Target, an NfeD family protein from Cyanobacteriota (possibly one domain of it): MSQFFDGMATVSKTIRPPFAGRVHFRGTWWNAVCQSSTTLNPGDLVRVVDREGITLIVELVSRISTIESPETIVHLESDEVRES
Starting binder, a 94-residue minibinder: SAAEEAFELAIESGDEDPLVFINLAANETAEENGLKGEAQADFVFGLFKDPSVAKYAKKEFRKQLKKLIKKYGKKAIKKLAKFIVKQLIELLES

Structure prediction before any mutation:
């Protein structure tokens, strides 16, 4: 697999194994399947691990709802409304 | 455009399956026609819904590229991929 396919993608259409979904990778759209039995939902971050034709084989890196929920802020001190 | 940039990066990577270049060209063609998001994705995958279409496109790409690459270099890859996409669109819309 070429270096072009080394990277992460965002799920754009549900991947429900064994059924394909879709991912957005490097600004373009690709058919995608997951190596595990895990359903992947739009917004999930995935890593491309292989390719067959125009179908990317992906694995879950993180779920968007878990990491970027309104209740979870990555930036420290943001609640203090100051720049320190 | 994002599809155009991705296409150029893939061309620079070298030894790619013709379907990679054809898929990238389909993405770019969709963008040129104003398709975004899921509409862009639907257009792209509609071209390859029938496996025989993808097989034909891949074969024709390889055949024509052999003739064109020695004379025009890597520039032939994008032009040929886009030409094939346009042919596939006409076939499916016929």
């Amino acid at each position: 697999m070429s270096q072009f396919f080394d990277g992460m993608a965002t799920v754009s259409k549900t991947i429900r194994p064994p059924f394909a979904g879709r991912v957005h990778f490097r600004g373009t759209w690709w058919n995608a399947v997951c190596q595990s039995s895990t359903t992947l939902n739009p917004g999930d971050l995935v890593r491309v691990v292989d390719r067959e034709g125009i179908t990317l084989i992906v694995e879950l890196v993180s779920r968007i709802s878990t990491i970027e929920s309104p209740e979870t802020i990555v930036h420290l001190e943001s609640d203090e409304v100051r720049e320190s | 455009s994002a599809a155009e940039e991705a296409f150029e990066l893939a061309i620079e990577s070298g030894d790619e399956d013709p379907l990679v270049f054809i898929n990238l060209a389909a993405n770019e063609t969709a963008e040129e026609n104003g398709l975004k998001g899921e509409a862009q994705a639907d257009f792209v995958f509609g071209l390859f819904k029938d496996p025989s279409v993808a097989k034909y496109a891949k074969k024709e790409f390889r055949k024509q590229l052999k003739k064109l690459i020695k004379k025009y270099g890597k520039k032939a890859i994008k032009k040929l991929a886009k030409f094939i996409v346009k042919q596939l669109i006409e076939l499916l819309e016929s």

The binder sat on a patch of the target that mixed aromatic and charged residues. F4 and F5 lay in a helix near the target's N-terminus, W29 and W30 on a strand, and I54 in a loop. Two arginines, R22 and R51, added positive charge. In the starting design, binder helix 1 covered F4 through A6, L9 and A10. Helix 2 reached the tryptophans through N23 and L24, and helix 3 lay over W29 and R22. Binder acids paired with the arginines: D17 with R51, and E38 and D42 with R22. Everything here, structures and outcomes alike, was computed rather than measured, and the predicted effects on binding may be mistaken. Each round was compared with the current lead, at first the starting design.

Round one combined D17F, in the loop between helices 1 and 2, with F48L on helix 3. As long as both were included, the binder was predicted to underperform the current lead by a wide margin. D17 had formed a salt bridge with the target's R51, and F48 had packed against I54. The model gave no reliable placement for the variant, so its new contacts could not be read. Phenylalanine has no charge to offer R51, which may have contributed. The lead stayed.

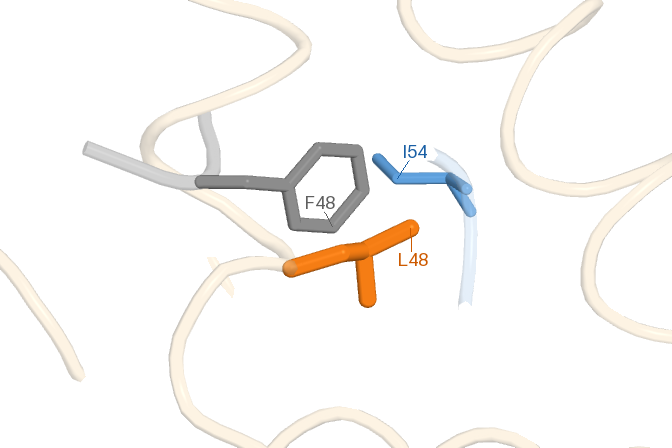
F48L beside the target's I54, with the old side chain in gray, the new one in orange and the target in blue. These views use one predicted model apiece and draw its polar contacts as dashes; the discussion ignores those that don't recur across predictions.

Round two joined A3F on helix 1, E16D in the loop and Q40M on helix 3. Judged against the current lead, the trio was predicted to confer much weaker binding. A3 had only grazed the target's G27 and T28, and E16 had touched nothing. Q40 had hydrogen-bonded to W29 and packed on it. Methionine cannot make that hydrogen bond, a possible factor, but the variant's pose was too uncertain to show what replaced it. The lead stayed.

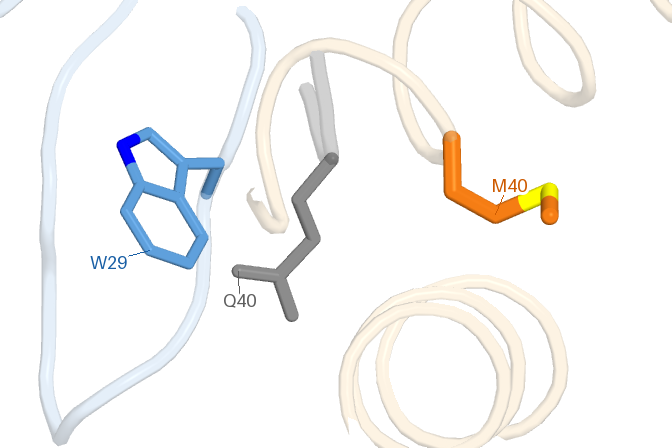
Q40M beside the target's W29.

Round three made one mutation, L9W on helix 1. With L9W, the binder's predicted hold on the target loosened. L9 had packed on the target's F4; W9 kept that contact and added R26. The contacts therefore did not explain the loss, though the much larger side chain may have fitted less comfortably. The lead stayed.

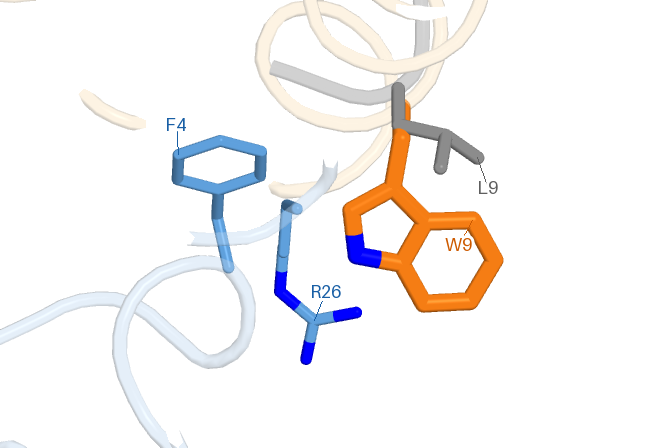
L9W beside the target's F4 and R26.

Round four paired G37W, in the loop before helix 3, with Q40D on that helix. Comment attached to the pair: predicted to hurt binding badly. G37 had made only slight contact with the target's W29, while Q40 had bonded to and packed on the same residue. No trustworthy pose emerged for the variant. Q40D put a charged group where a neutral one had met an aromatic ring, which may have been unfavorable, but G37W was not tested apart from it. The lead stayed.

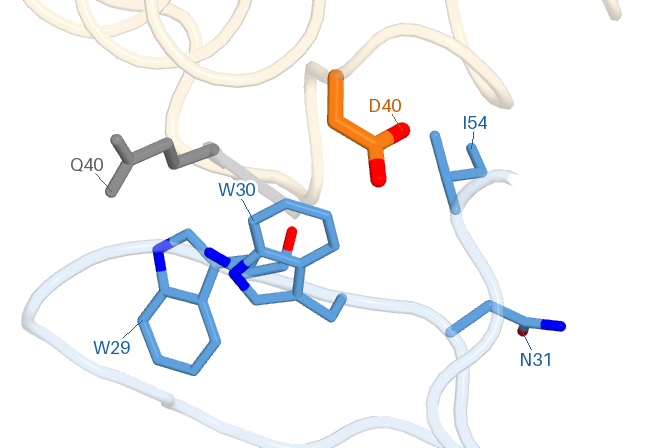
Q40D, laid onto the earlier design's pose, near the target's W29, W30, N31 and I54.

Round five brought together D17N in the loop, L19K on helix 2 and F45Y on helix 3. As long as these were included, the binder was expected to fall far short of the current lead. D17 had paired with the target's R51, L19 had lightly touched G53 and I54, and F45 had packed on R22, W29, W30 and N31. The new placement was unreliable. Asparagine is neutral, so the charge pairing with R51 was no longer possible, a likely part of the loss. The lead stayed.

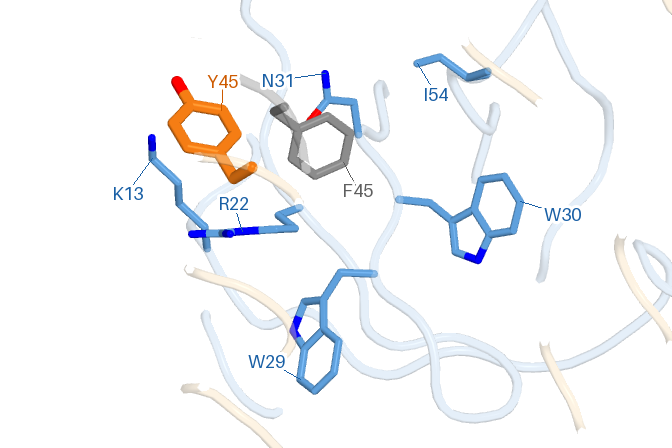
F45Y among the target's K13, R22, W29, W30, N31 and I54.

Round six tried A3T on helix 1 with N23F on helix 2. Judged against the current lead, the pair was predicted to confer about the same binding. T3 made no steady contact. N23 had hydrogen-bonded to the backbone of the target's W29 and packed on W30 and I54; F23 kept the packing but lost the bond. Elsewhere, S13, N27 and Q40 gained hydrogen bonds, while N27 gave up its bond to W29's backbone. These gains may have offset the losses. The lead stayed.

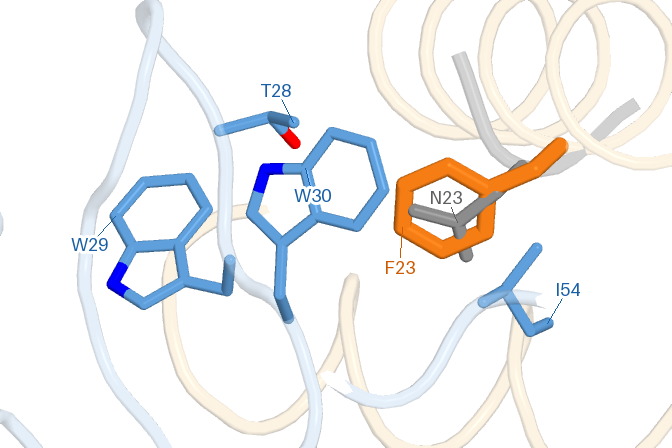
N23F beside the target's T28, W29, W30 and I54.

Round seven changed one loop residue, D15E. With D15E, the binder's predicted hold on the target tightened. D15 had made no steady contact, whereas E15 hydrogen-bonded to the target's S2 and formed a salt bridge with R51. Both side chains are acidic, so the longer reach of glutamate probably made the difference. This design became the current lead.

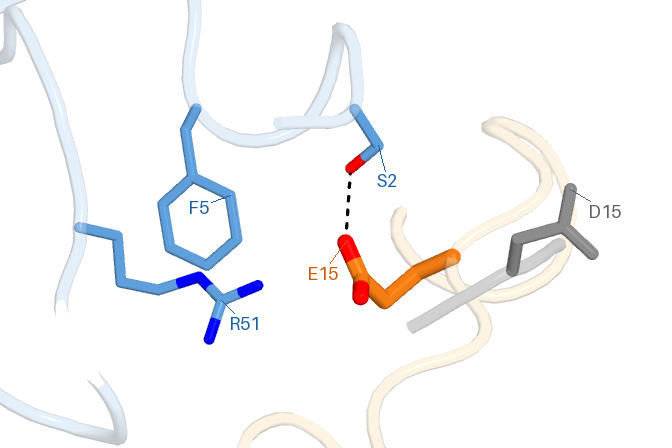
D15E beside the target's S2, F5 and R51.

Round eight joined A41F and F48L, both on helix 3. Comment attached to the pair: predicted to help binding. A41 had packed on the target's R22 and W29; F41 also covered W30 and N31. L48 still packed on I54. The wider aromatic contact may have outweighed some losses, since E15 let go of R51 and N23 lost its bond to W29's backbone. The two mutations could not be credited separately. This design became the current lead.

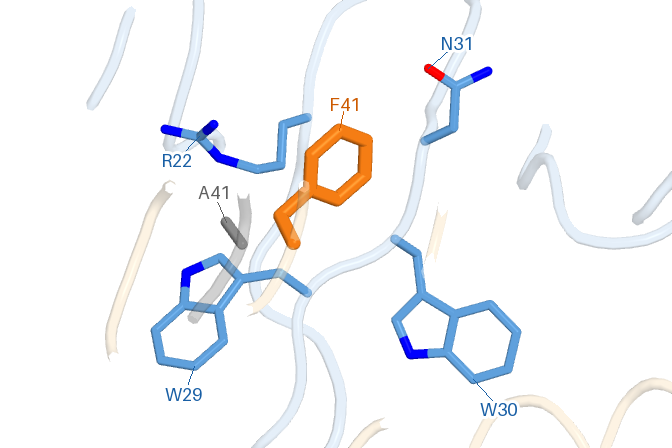
A41F beside the target's R22, W29, W30 and N31.

Round nine paired E15K in the loop with E38I on helix 3. As long as both were included, the binder was predicted to do far worse than the current lead. In that lead E15 bonded to and packed on the target's S2, and E38 packed on R22. The variant had no dependable pose. Both mutations removed negative charge from a site with two arginines, a plausible reason for the drop. The lead stayed.

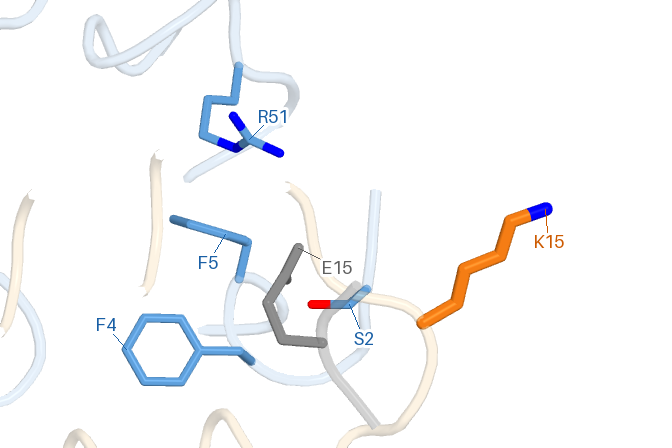
E15K, laid onto the earlier design's pose, near the target's S2, F4, F5 and R51.

Round ten combined F41A and F45M on helix 3 with Q87E on helix 5. Judged against the current lead, the trio was predicted to confer improved binding. A41 again packed on the target's R22 and W29. F45 had touched N31 and I54, while M45 covered W29, W30 and N31. E15 regained its salt bridge with R51, and N23 its bond to W29's backbone. Position 87 touched nothing before or after. A smaller residue at 41 may have left room for M45 over the tryptophans, but the mutations were not separated. This design became the current lead.

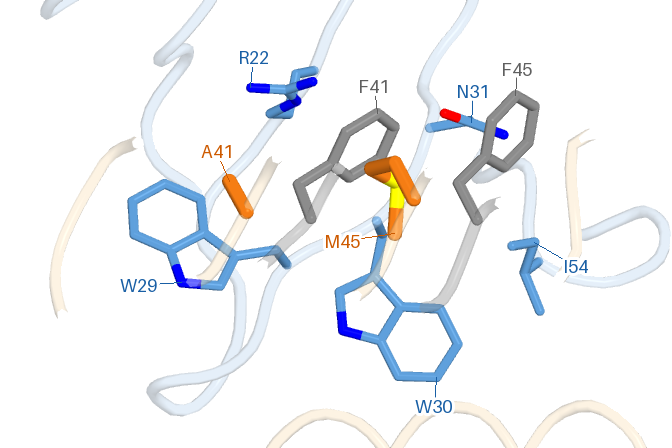
F45M and F41A among the target's R22, W29, W30, N31 and I54.

Round eleven made a single loop mutation, E15I. With E15I, the binder's hold on the target was predicted to loosen greatly. E15 had bonded to the target's S2 and paired with R51. I15 packed on F4 and F5 instead. Its greasy side chain could not replace the lost charge pairing, which probably mattered more than the new packing. The lead stayed.

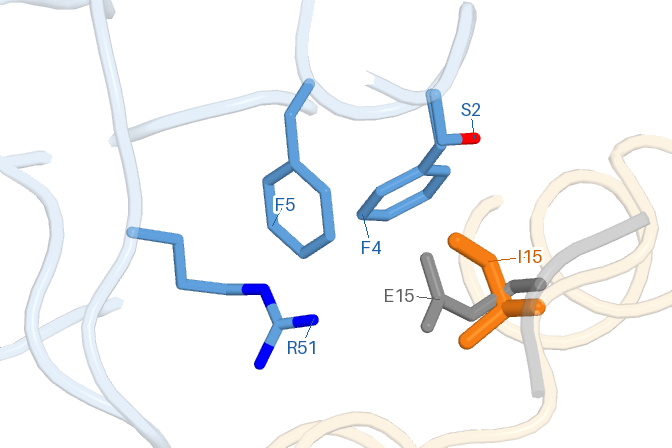
E15I beside the target's S2, F4, F5 and R51.

Round twelve grouped A10N on helix 1, E15K in the loop and A41N on helix 3. Comment attached to the group: predicted to hurt binding severely. A10 had packed on the target's F4; N10 instead hydrogen-bonded to R26's backbone. K15 lost every steady contact, and N41 kept R22 but not W29. The whole pose shifted, and A6 and L9 also came off F4. Polar residues in place of small nonpolar ones probably suited these aromatic surfaces less well, though no one mutation could be blamed. The lead stayed.

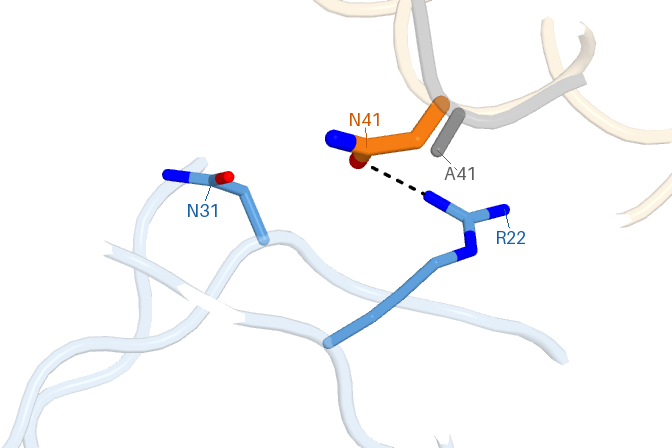
A41N near the target's R22 and N31, with the old binder laid onto the new pose.

Round thirteen changed two neighbors on helix 2, L19F and V20I. As long as both were included, the binder was predicted to trail the current lead by a wide margin. L19 had barely met the target's G53 and I54, while F19 packed on I54. I20 kept V20's contacts with F5 and R51 and added W30. N23 lost its packing on I54, but the contacts as a whole did not account for so large a drop. The lead stayed.

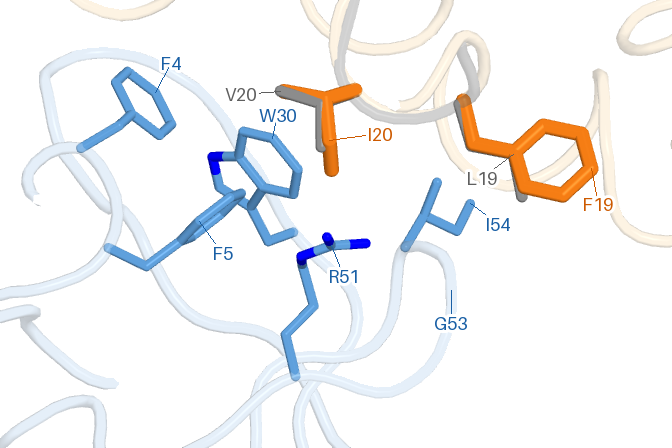
V20I and L19F among the target's F4, F5, W30, R51, G53 and I54.

Round fourteen paired L19I on helix 2 with A41V on helix 3. Judged against the current lead, the pair was predicted to confer much poorer binding. I19 touched the target's G53 and I54 as lightly as L19 had, and V41 still packed on R22 and W29. V20 traded R51 for F4. Nothing in these contacts explained the size of the loss. The lead stayed.

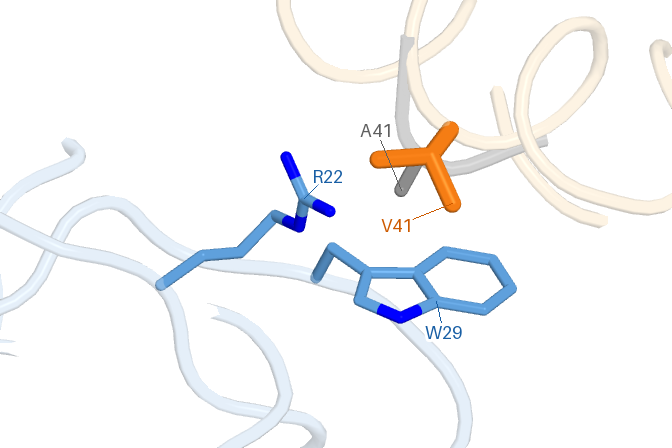
A41V beside the target's R22 and W29.

Round fifteen joined E15F in the loop, V20L on helix 2 and E38D on helix 3. With this trio, the binder's predicted hold on the target loosened greatly. F15 lost E15's contacts with the target's S2 and R51. L20 packed on F4, F5 and W30 but no longer on R51, and D38 kept the salt bridge with R22. Losing the acid at 15 was a likely contributor, although the mutations came together. The lead stayed.

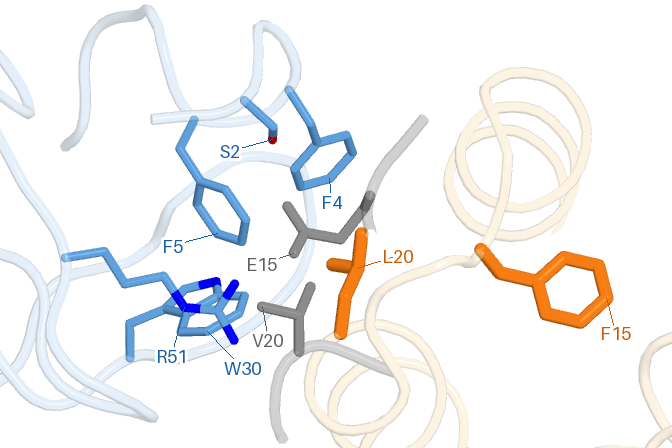
V20L and E15F among the target's S2, F4, F5, W30 and R51.

Round sixteen tried L9K on helix 1 with E15F in the loop. Comment attached to the pair: predicted to hurt binding badly. K9 still packed on the target's F4 but brought a positive charge close to R26. F15 packed on F5 and R51, without E15's salt bridge or its bond to S2. Unfavorable charge changes were the probable reason, with the two shares unknown. The lead stayed.

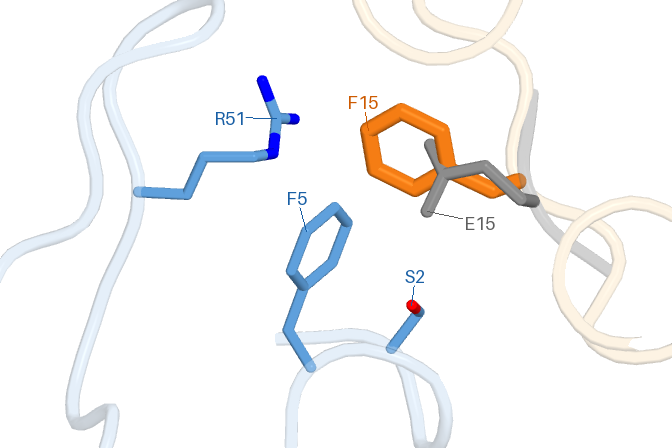
E15F beside the target's S2, F5 and R51.

Round seventeen combined L19I and N23Q, both on helix 2. As long as both were included, the binder was predicted to be far weaker than the current lead. I19 now packed on the target's G53 and I54. Q23 kept the bond to W29's backbone and the packing on W30, and its own backbone bonded to T28, but it lost I54. On helix 1, A2 came off G27 and A6 off F4, which may have cost some binding. The lead stayed.

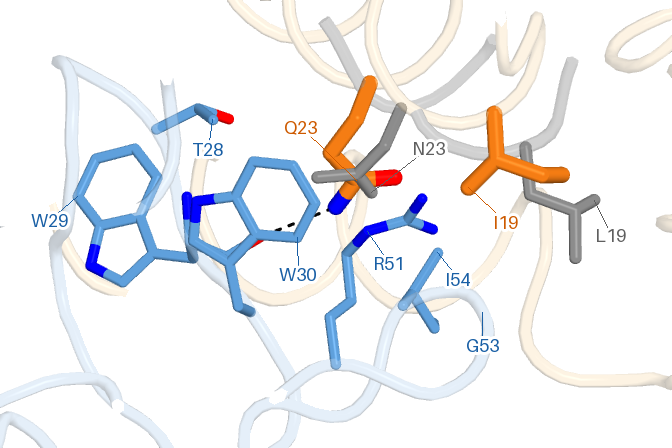
N23Q and L19I among the target's T28, W29, W30, R51, G53 and I54.

Round eighteen made one loop mutation, E15D. Judged against the current lead, E15D was predicted to confer diminished binding. D15 kept the hydrogen bond and packing on the target's S2 but lost the salt bridge with R51, and L9 no longer packed on R26. The shorter acid probably reached R51 less well. The lead stayed.

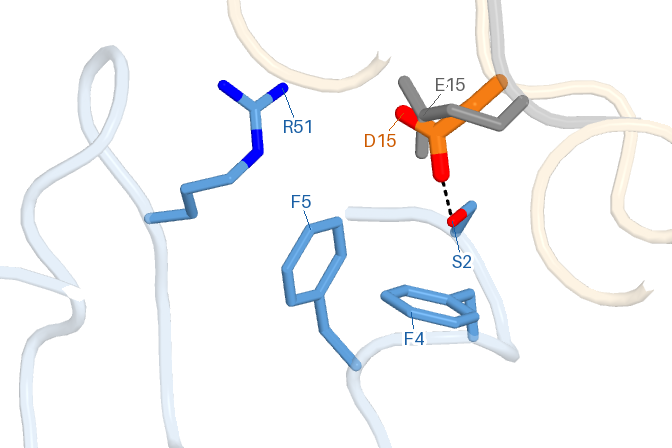
E15D beside the target's S2, F4, F5 and R51.

The best design overall was the one from round ten, predicted to bind far better than the start. It carried D15E, F45M, F48L and Q87E, with alanine back at 41.
Final binder: SAAEEAFELAIESGEEDPLVFINLAANETAEENGLKGEAQADFVMGLLKDPSVAKYAKKEFRKQLKKLIKKYGKKAIKKLAKFIVKELIELLES

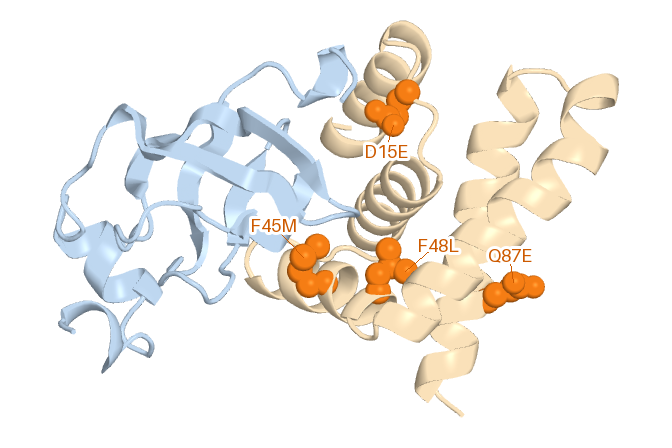
The whole final complex, with the target in pale blue, the binder in pale orange and the side chains that differ from the start as orange spheres.

What this target seemed to want was an acid for each arginine and close nonpolar cover for its aromatic residues. The clearest lesson was at position 15, where the predictions favored glutamate: aspartate and isoleucine each lost ground alone, and lysine and phenylalanine did so in company. Acids at 17, 38 and 42 also paired with R51 or R22. Replacements at 17 and 38 fared badly, but always alongside other mutations.

On helix 1, A6, L9 and A10 covered F4. Leucine was favored over tryptophan at 9, and lysine there looked risky beside R26. On helix 3, Q40 and A41 met W29, M45 spanned W29, W30 and N31, and L48 packed on I54. Methionine at 45 and leucine at 48 both appeared in improved designs, though never tested alone, and F48L had also been part of a failed pair. At 41, both phenylalanine and alanine had worked, depending on the neighbors. On helix 2, N23 and N27 bonded to W29's backbone and L24 packed nearby. Changes at 19 and 20 went badly in every combination, even when contacts were kept or gained, so the predictions favored leaving L19 and V20 alone. They also advised against giving up acids near the arginines, adding positive charge there, or judging a mutation by its number of contacts.